# Nanobody swaps against a resolvase/invertase-type recombinase

The target is a resolvase/invertase-type recombinase catalytic domain-containing protein from Gammaproteobacteria.

Target sequence: MKYGYARETGDHDLALQLSELEADGCQSVITENQKGFRELNGLMTRLDKGDSLVVWRIDKLADSLTELNGRVEELQKVGVNLCSVLEKFDSSKDSGITKAIISQLAELEK

Starting nanobody (VHH): QVQLQESGGGLVQAGGSLRLSCAASGTTSPPLFSGWYRQAPGKERELVAGIIINGGPYYADSVKSRFTISRDNAKNTVYLQMNSLKPEDTAVYYCAAFPYRSFFNFYWGQGTQVTVSS

In silico complex, binder last:
């Protein structure tokens, strides 16, 4: 199943996120309107192997590259694909390139 | 503002080679990530090759062993050497960069057409 995740971050782009995620074919879109990742954490418990998690822009999934890398590792362990509309990351099509890039960028943040 | 300019696209016969260049301006620092993407007619844009400032190159399976990404930090330029080209490689090729530690600043070039005839 293809799940979209949209997060209000003060950039006033939530409507754009929802529109782009629907156009990408997301069957369900979960929104985060409060500070933190409460809705994302709930969604993560419902994801199964073969599902896809789609964000419009990768920074909607985390507030740092270290945090993003942690989420990518969790998704990989469950067998969930990560996709981003703007950056065109797609872990189902790239034989681990997305994970490798994010992991190495997180090391530069440390 | 960072600007990316691709060059080196063109028409080539199958089995031939092209070298794409992506020059970055508006910054003196090498990008944290540089990538080449392509978009064929009626298809989604896809990552073809990537490189990070202190890491090795990454390639899509469809281009491994045929394509080589490299960079020249002194010229702030990233290259894609494309060998053994196939008609399936026909696409607009886009350079992309992540020039700051903040990952909110993802930049795209304008694209350069590569056409591989049979």
């Amino acid at each position: 199943m293809k799940y979209g995740y949209a997060r209000e971050t003060g950039d006033h782009d939530l409507a754009l996120q929802l529109s782009e995620l629907e156009a990408d074919g997301c069957q369900s879109v979960i929104t985060e309107n409060q500070k933190g990742f409460r809705e994302l954490n709930g969604l993560m418990t419902r994801l199964d192997k073969g599902d896809s998690l789609v964000v419009w822009r990768i920074d909607k999934l985390a507030d740092s590259l270290t945090e993003l890398n942690g989420r990518v590792e969790e998704l990989q362990k469950v067998g969930v694909n990560l996709c981003s509309v703007l950056e065109k990351f797609d872990s189902s099509k790239d034989s681990g390139i997305t994970k490798a890039i994010i992991s190495q960028l997180a090391e530069l943040e440390k | 503002q960072v600007q990316l300019q691709e060059s080196g696209g063109g028409l080539v016969q199958a089995g031939g080679s092209l070298r794409l260049s992506c020059a970055a301006s508006g910054t003196t620092s090498p990008p944290l990530f540089s990538g080449w993407y392509r978009q064929a007619p009626g298809k989604e844009r896809e990552l073809v090759a990537g490189i990070i400032i202190n890491g090795g190159p990454y390639y899509a399976d469809s281009v491994k062993s045929r394509f080589t990404i490299s960079r020249d930090n002194a010229k702030n330029t990233v290259y894609l050497q494309m060998n053994s080209l196939k008609p399936e490689d026909t696409a607009v090729y886009y350079c992309a960069a992540f020039p700051y530690r903040s990952f909110f600043n993802f930049y795209w070039g304008q694209g350069t057409q590569v056409t591989v005839s049979s």

All structures and binding outcomes here are computed predictions, not measurements.

## 1. L32Q

The starting nanobody, numbered sequentially along its chain, is the first reference. Its CDR1 residue Leu32 grazes target Leu105 and Leu108. With glutamine there, predicted binding is about the same, and the reference stays. Gln32 makes the same faint contacts, so this position probably buries too little surface for polarity to matter.

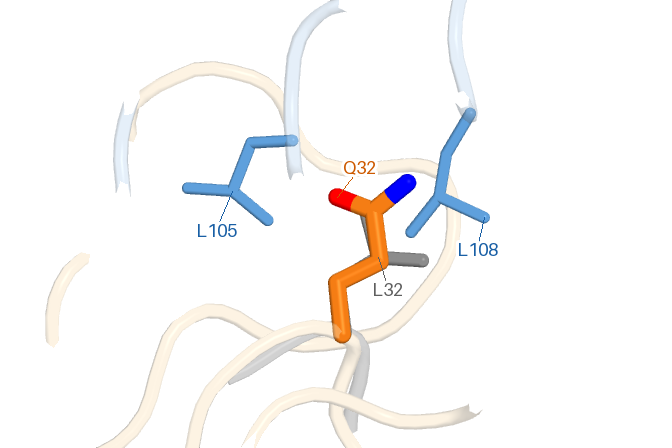
L32Q beside target Leu105 and Leu108, with the old side chain gray, the new one orange and target residues blue. Throughout, dashed lines are the polar contacts of just the one model drawn; the text goes by what most predictions agree on, which may be fewer bonds.

## 2. F106N

Phe106 in the binder's CDR3 rests against target Glu87. Predicted binding is weaker with asparagine, and the swap is dropped. The mutant has no reliable pose, but a small amide presumably cannot replace the ring's broad packing surface.

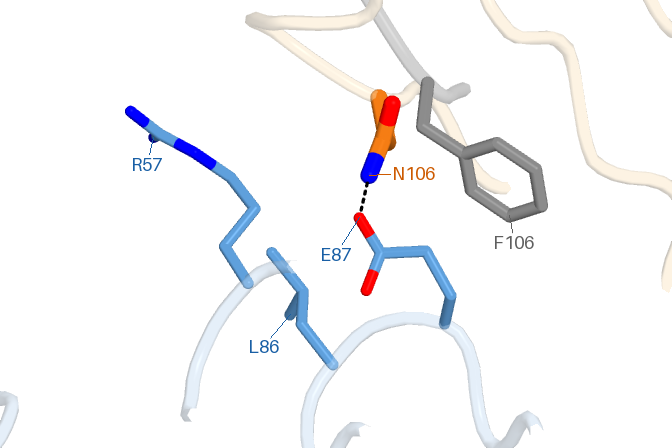
F106N with target Arg57, Leu86 and Glu87.

## 3. F103P

Phe103, also in CDR3, lies against target Ile58 and Asp59. Proline leaves predicted binding essentially unchanged and is not kept. Pro103 has no lasting target contact, and binder Tyr58 stops packing against target Gln104. However, binder Leu32 settles onto target Leu105 and Leu108, and binder Phe106 reaches target Phe89, which may offset the losses.

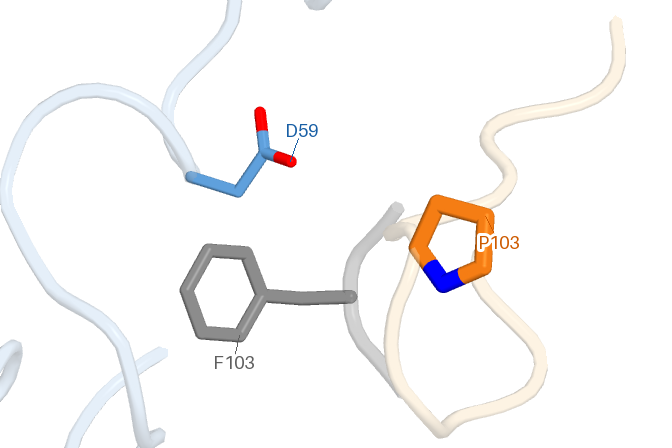
F103P near target Asp59, with the old binder laid onto the new pose.

## 4. F103I

Isoleucine replaces the same ring over target Ile58 and Asp59. Predicted binding is level with the reference, which stands. Ile103 holds both contacts and adds target Leu65, suggesting that an aliphatic side chain can do the ring's job.

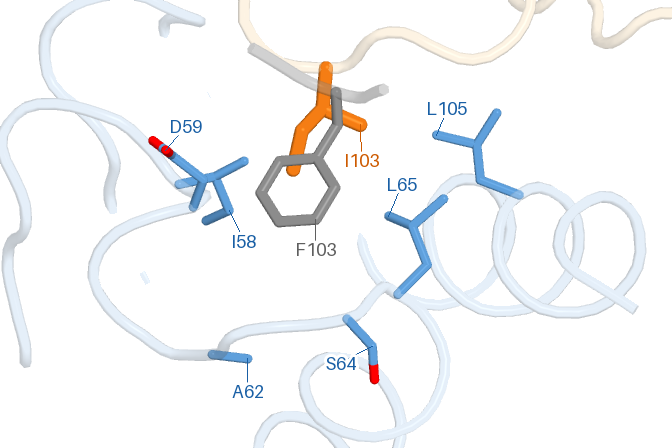
F103I among target Ile58, Asp59, Ala62, Ser64, Leu65 and Leu105.

## 5. F33E + Y58H

Phe33 in CDR1 sits on target Ile101. Tyr58 in CDR2 covers target Ile97, Ala100 and Gln104 and hydrogen-bonds to the last. This mutant has far weaker predicted binding and is discarded. No dependable pose emerges. Added charge and polarity probably suit this largely hydrophobic helix face poorly, though neither swap can be blamed alone.

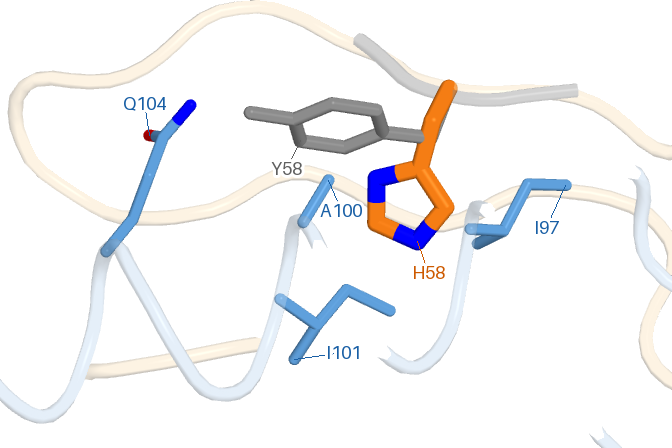
Y58H laid onto the earlier pose, with target Ile97, Ala100, Ile101 and Gln104.

## 6. I52E

Ile52 in CDR2 meets Ile101, Gln104 and Leu105 on that same target helix. Glutamate makes predicted binding far weaker, so isoleucine stays. The mutant cannot be placed with confidence. A likely cause is the cost of stripping water from a carboxylate and setting it among nonpolar side chains.

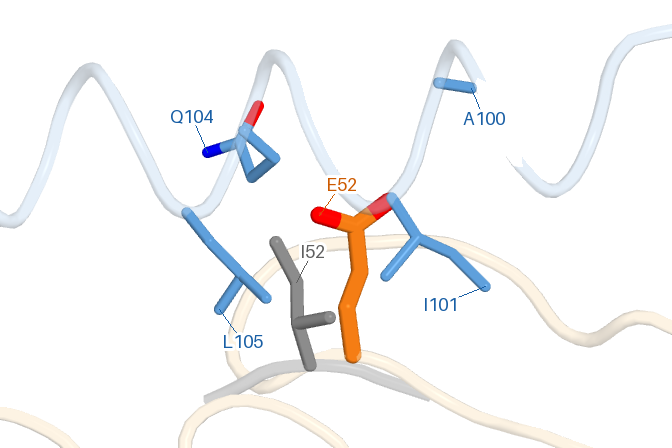
I52E facing target Ala100, Ile101, Gln104 and Leu105.

## 7. I53L

Ile53 in CDR2 only brushes target Leu108. Predicted binding hardly moves with leucine, and the reference holds. Leu53 is just as loosely engaged, although binder Leu32 now leans on target Leu108. Exchanging isomers at so marginal a contact seems to matter little.

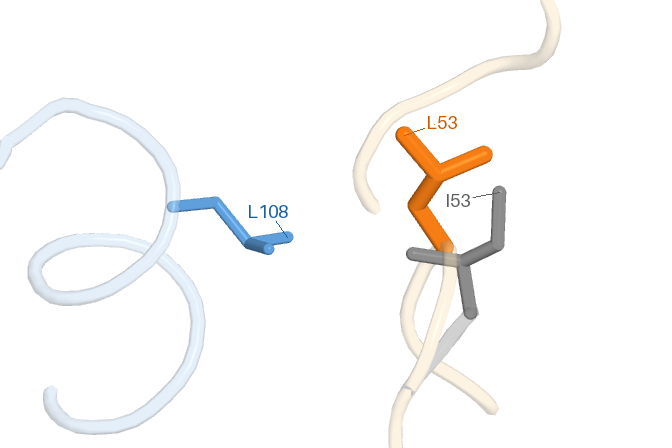
I53L next to target Leu108.

## 8. F106G

This swap removes the CDR3 ring that covers target Glu87. The result is weaker predicted binding, and Phe106 is retained. As with asparagine, the pose is uncertain. Together, the two mutants suggest that this position needs a sizeable packing surface.

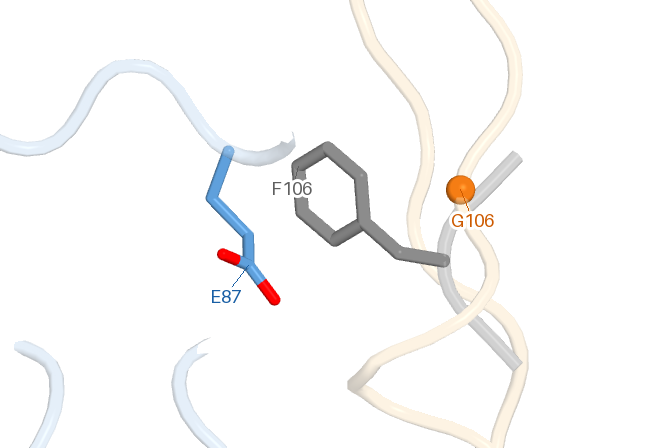
F106G beside target Glu87.

## 9. F103G

Glycine replaces binder Phe103, the partner of target Ile58 and Asp59. Predicted binding weakens, and the swap is set aside. There is no trustworthy pose to inspect. Since isoleucine and proline are tolerated, the loop may need either hydrophobic packing or a restrained backbone, and glycine supplies neither.

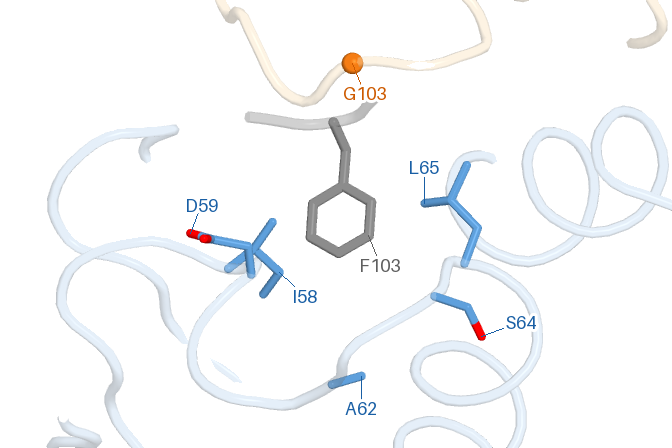
F103G laid onto the earlier pose, with target Ile58, Asp59, Ala62, Ser64 and Leu65.

## 10. G56I

Gly56 in CDR2 makes only glancing contact with target Gln104. With isoleucine, predicted binding is stronger, and this mutant becomes the reference. Ile56 still just skims Gln104, while binder Tyr58 loses its packing against that residue. The contacts do not explain the gain.

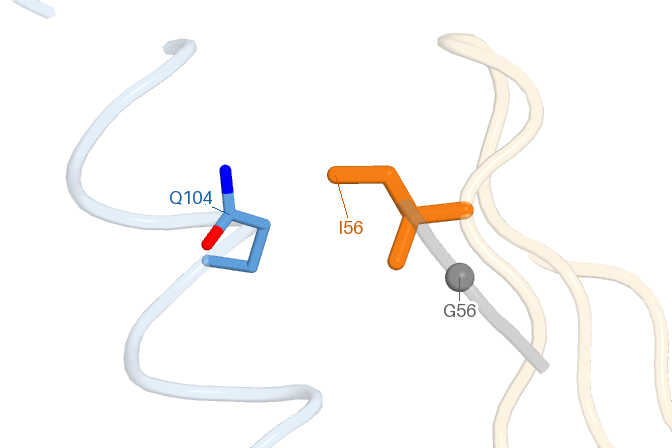
G56I beside target Gln104.

## 11. Y59F

Tyr59 in CDR2 lightly touches target Ile97. Removing its hydroxyl makes no real difference to predicted binding, so tyrosine remains. Phe59 keeps the same light touch, and the hydroxyl appears to contribute little.

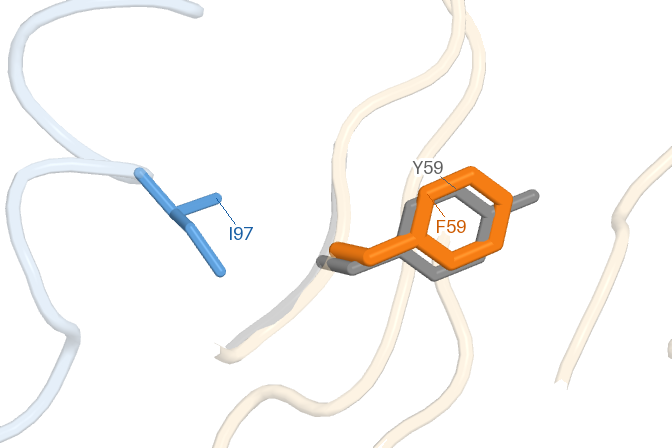
Y59F near target Ile97.

## 12. F103G

The glycine swap is now made in the reference carrying Ile56, where Phe103 contacts target Ile58, Asp59, Ser64 and Leu65. Predicted binding is again weaker, and the ring stays. Gly103 merely grazes Asp59. Binder Phe98 also leaves target Glu87 and Phe89, and binder Trp108 loses its hydrogen bond to the backbone of target Leu86. A more flexible CDR3 may loosen contacts well beyond the swapped site.

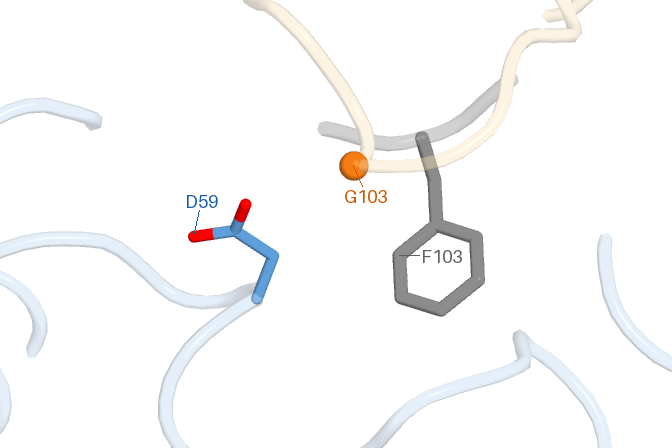
F103G near target Asp59, with the old binder laid onto the new pose.

## 13. F103L + F106W

In CDR3, Phe103 spans target Ile58, Asp59, Ser64 and Leu65, while Phe106 lies on target Leu86 and Glu87. The pair gives weaker predicted binding and is not carried forward. Leu103 loses Ile58, and Trp106 trades Leu86 for target Phe89. Binder Phe98 and Trp108 suffer the same losses as in the previous mutant. The new shapes may unseat CDR3, but either swap could be responsible.

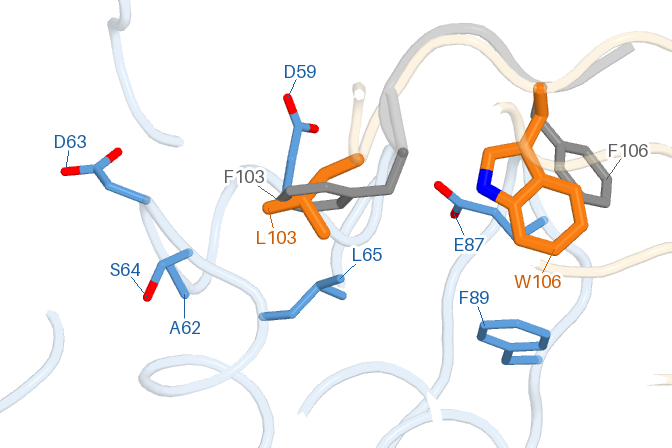
F103L + F106W with target residues including Asp59, Ser64, Leu65, Glu87 and Phe89.

## 14. Y59I + F98L

Binder Tyr59 brushes target Ile97, and Phe98 in CDR3 presses against target Glu87 and Phe89. Predicted binding is comparable to the reference, and neither swap is adopted. Ile59 remains marginal, while Leu98 makes no persistent target contact. The Phe98 contacts may be dispensable, unless Ile59 compensates in some unseen way.

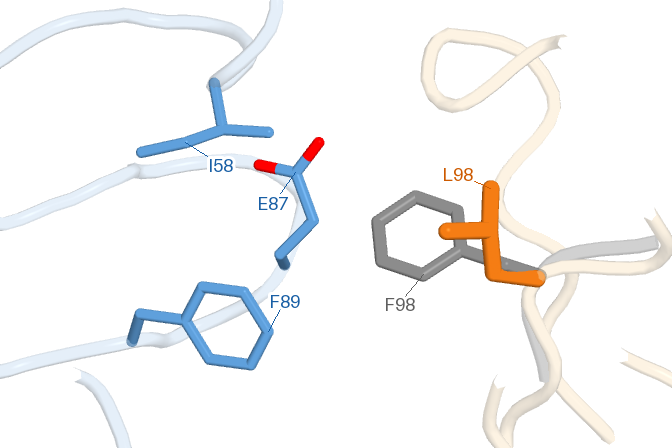
F98L with target Ile58, Glu87 and Phe89.

## 15. I52W + I56S

In the reference's CDR2, Ile52 sits against target Gln104 and Leu105, and Ile56 skims Gln104. Predicted binding is far weaker for this mutant, which is dropped. Its pose is unresolved. Tryptophan may be too bulky to fit against the helix, and serine may forfeit the benefit of Ile56, but the two effects cannot be separated.

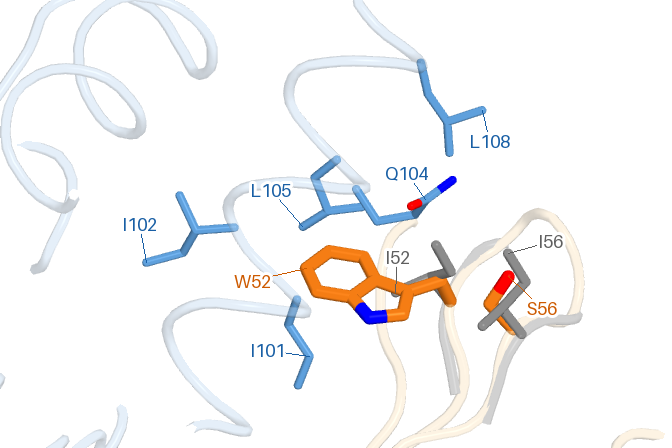
I52W + I56S laid onto the earlier pose, with target Ile101, Ile102, Gln104, Leu105 and Leu108.

## 16. I52V

Valine trims one carbon from binder Ile52, which contacts target Gln104 and Leu105. Predicted binding becomes far stronger, making this mutant the new reference. Val52 keeps Leu105 but no longer packs against Gln104. Elsewhere, framework Leu47 gains target Phe89, and binder Phe103 gains target Leu68. A smaller side chain that is still hydrophobic plausibly lets the whole binder sit closer, which would also fit the results with glutamate and tryptophan.

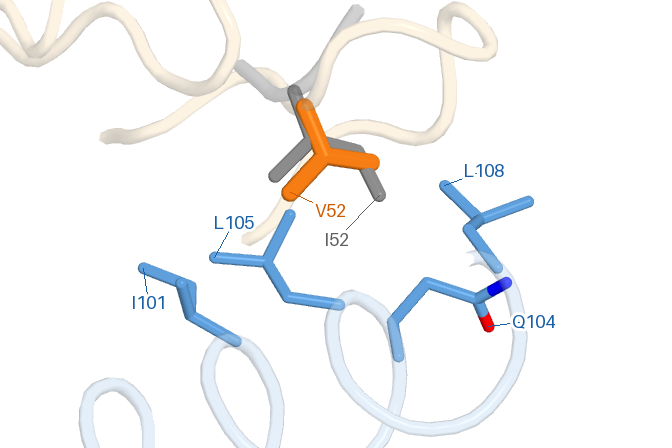
I52V facing target Ile101, Gln104, Leu105 and Leu108.

## 17. Y58L + Y100L

Binder Tyr58 now covers target Ile97, Ala100, Ile101 and Gln104, whereas Tyr100 in CDR3 has no stable target contact. With both leucines, predicted binding is stronger, and the pair is kept. Leu58 retains all of that packing except against Gln104, and Leu100 remains unengaged. Binder Val52 picks up target Ile101 and Gln104, and binder Ile53 picks up target Leu108. Binder Leu32, Asn54 and Ile56 lose packing against target Leu105, Leu108 and Gln104, respectively. CDR2 may fit the helix better with a compact leucine, although an indirect effect of Leu100 is also possible.

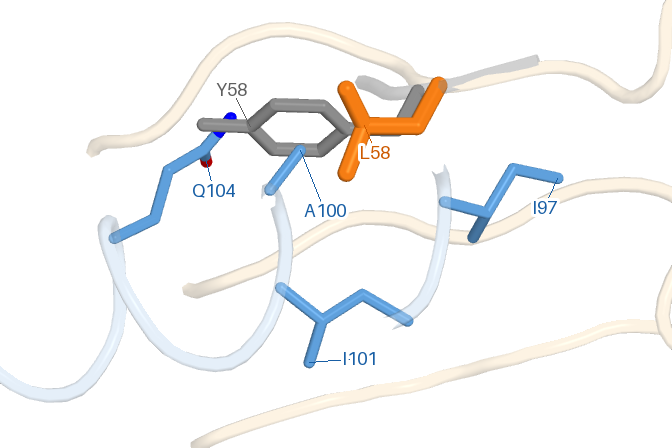
Y58L against target Ile97, Ala100, Ile101 and Gln104.

## The final design

The best design overall carries I52V + G56I + Y58L + Y100L, and its predicted binding is far stronger than that of the starting nanobody. Its interface is modelled with confidence.

Final sequence: QVQLQESGGGLVQAGGSLRLSCAASGTTSPPLFSGWYRQAPGKERELVAGIVINGIPLYADSVKSRFTISRDNAKNTVYLQMNSLKPEDTAVYYCAAFPLRSFFNFYWGQGTQVTVSS

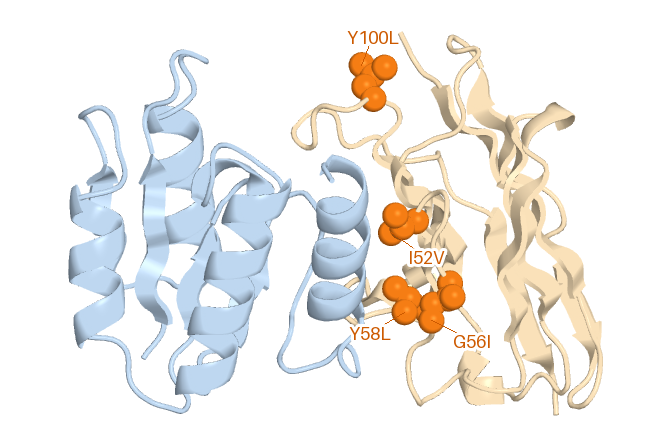
The final complex, with the target pale blue, the binder pale orange and side chains that differ from the start as orange spheres.

## What this target wants from a binder

The predictions favor compact hydrophobic side chains in CDR2, facing the target helix that presents Ile97, Ala100, Ile101, Gln104, Leu105 and Leu108. Binder position 52 is the most sensitive to single swaps, and valine does far better there than isoleucine. Isoleucine is preferred over glycine at 56, although its final contact is a hydrogen bond from its backbone to target Gln104. Leucine is favored at 58, at least in combination with binder Leu100. Binder Phe33 adds a ring against target Ile101, but is never tested alone.

In CDR3, the predictions favor Phe106 over target Leu86 and Glu87. Position 103, by target Ile58, Asp59, Ser64 and Leu65, appears to need hydrophobic bulk or rigidity: phenylalanine, isoleucine and proline all serve in the starting design. Binder Phe104, never varied, lies on target Arg57 and Asp59. The framework also contributes untested contacts. Tyr37 and Trp108 hydrogen-bond to the target backbone at Glu87 and Leu86, respectively, Leu47 meets target Phe89 and Ile97, and Asp61 holds target Ser95.

The swaps tried at binder positions 32, 53, 59 and 98 change predicted binding little. The predictions argue against negative charge at 52, glycine at 103, and glycine or asparagine at 106. On evidence from pairs only, they also disfavor F33E + Y58H, I52W + I56S and F103L + F106W.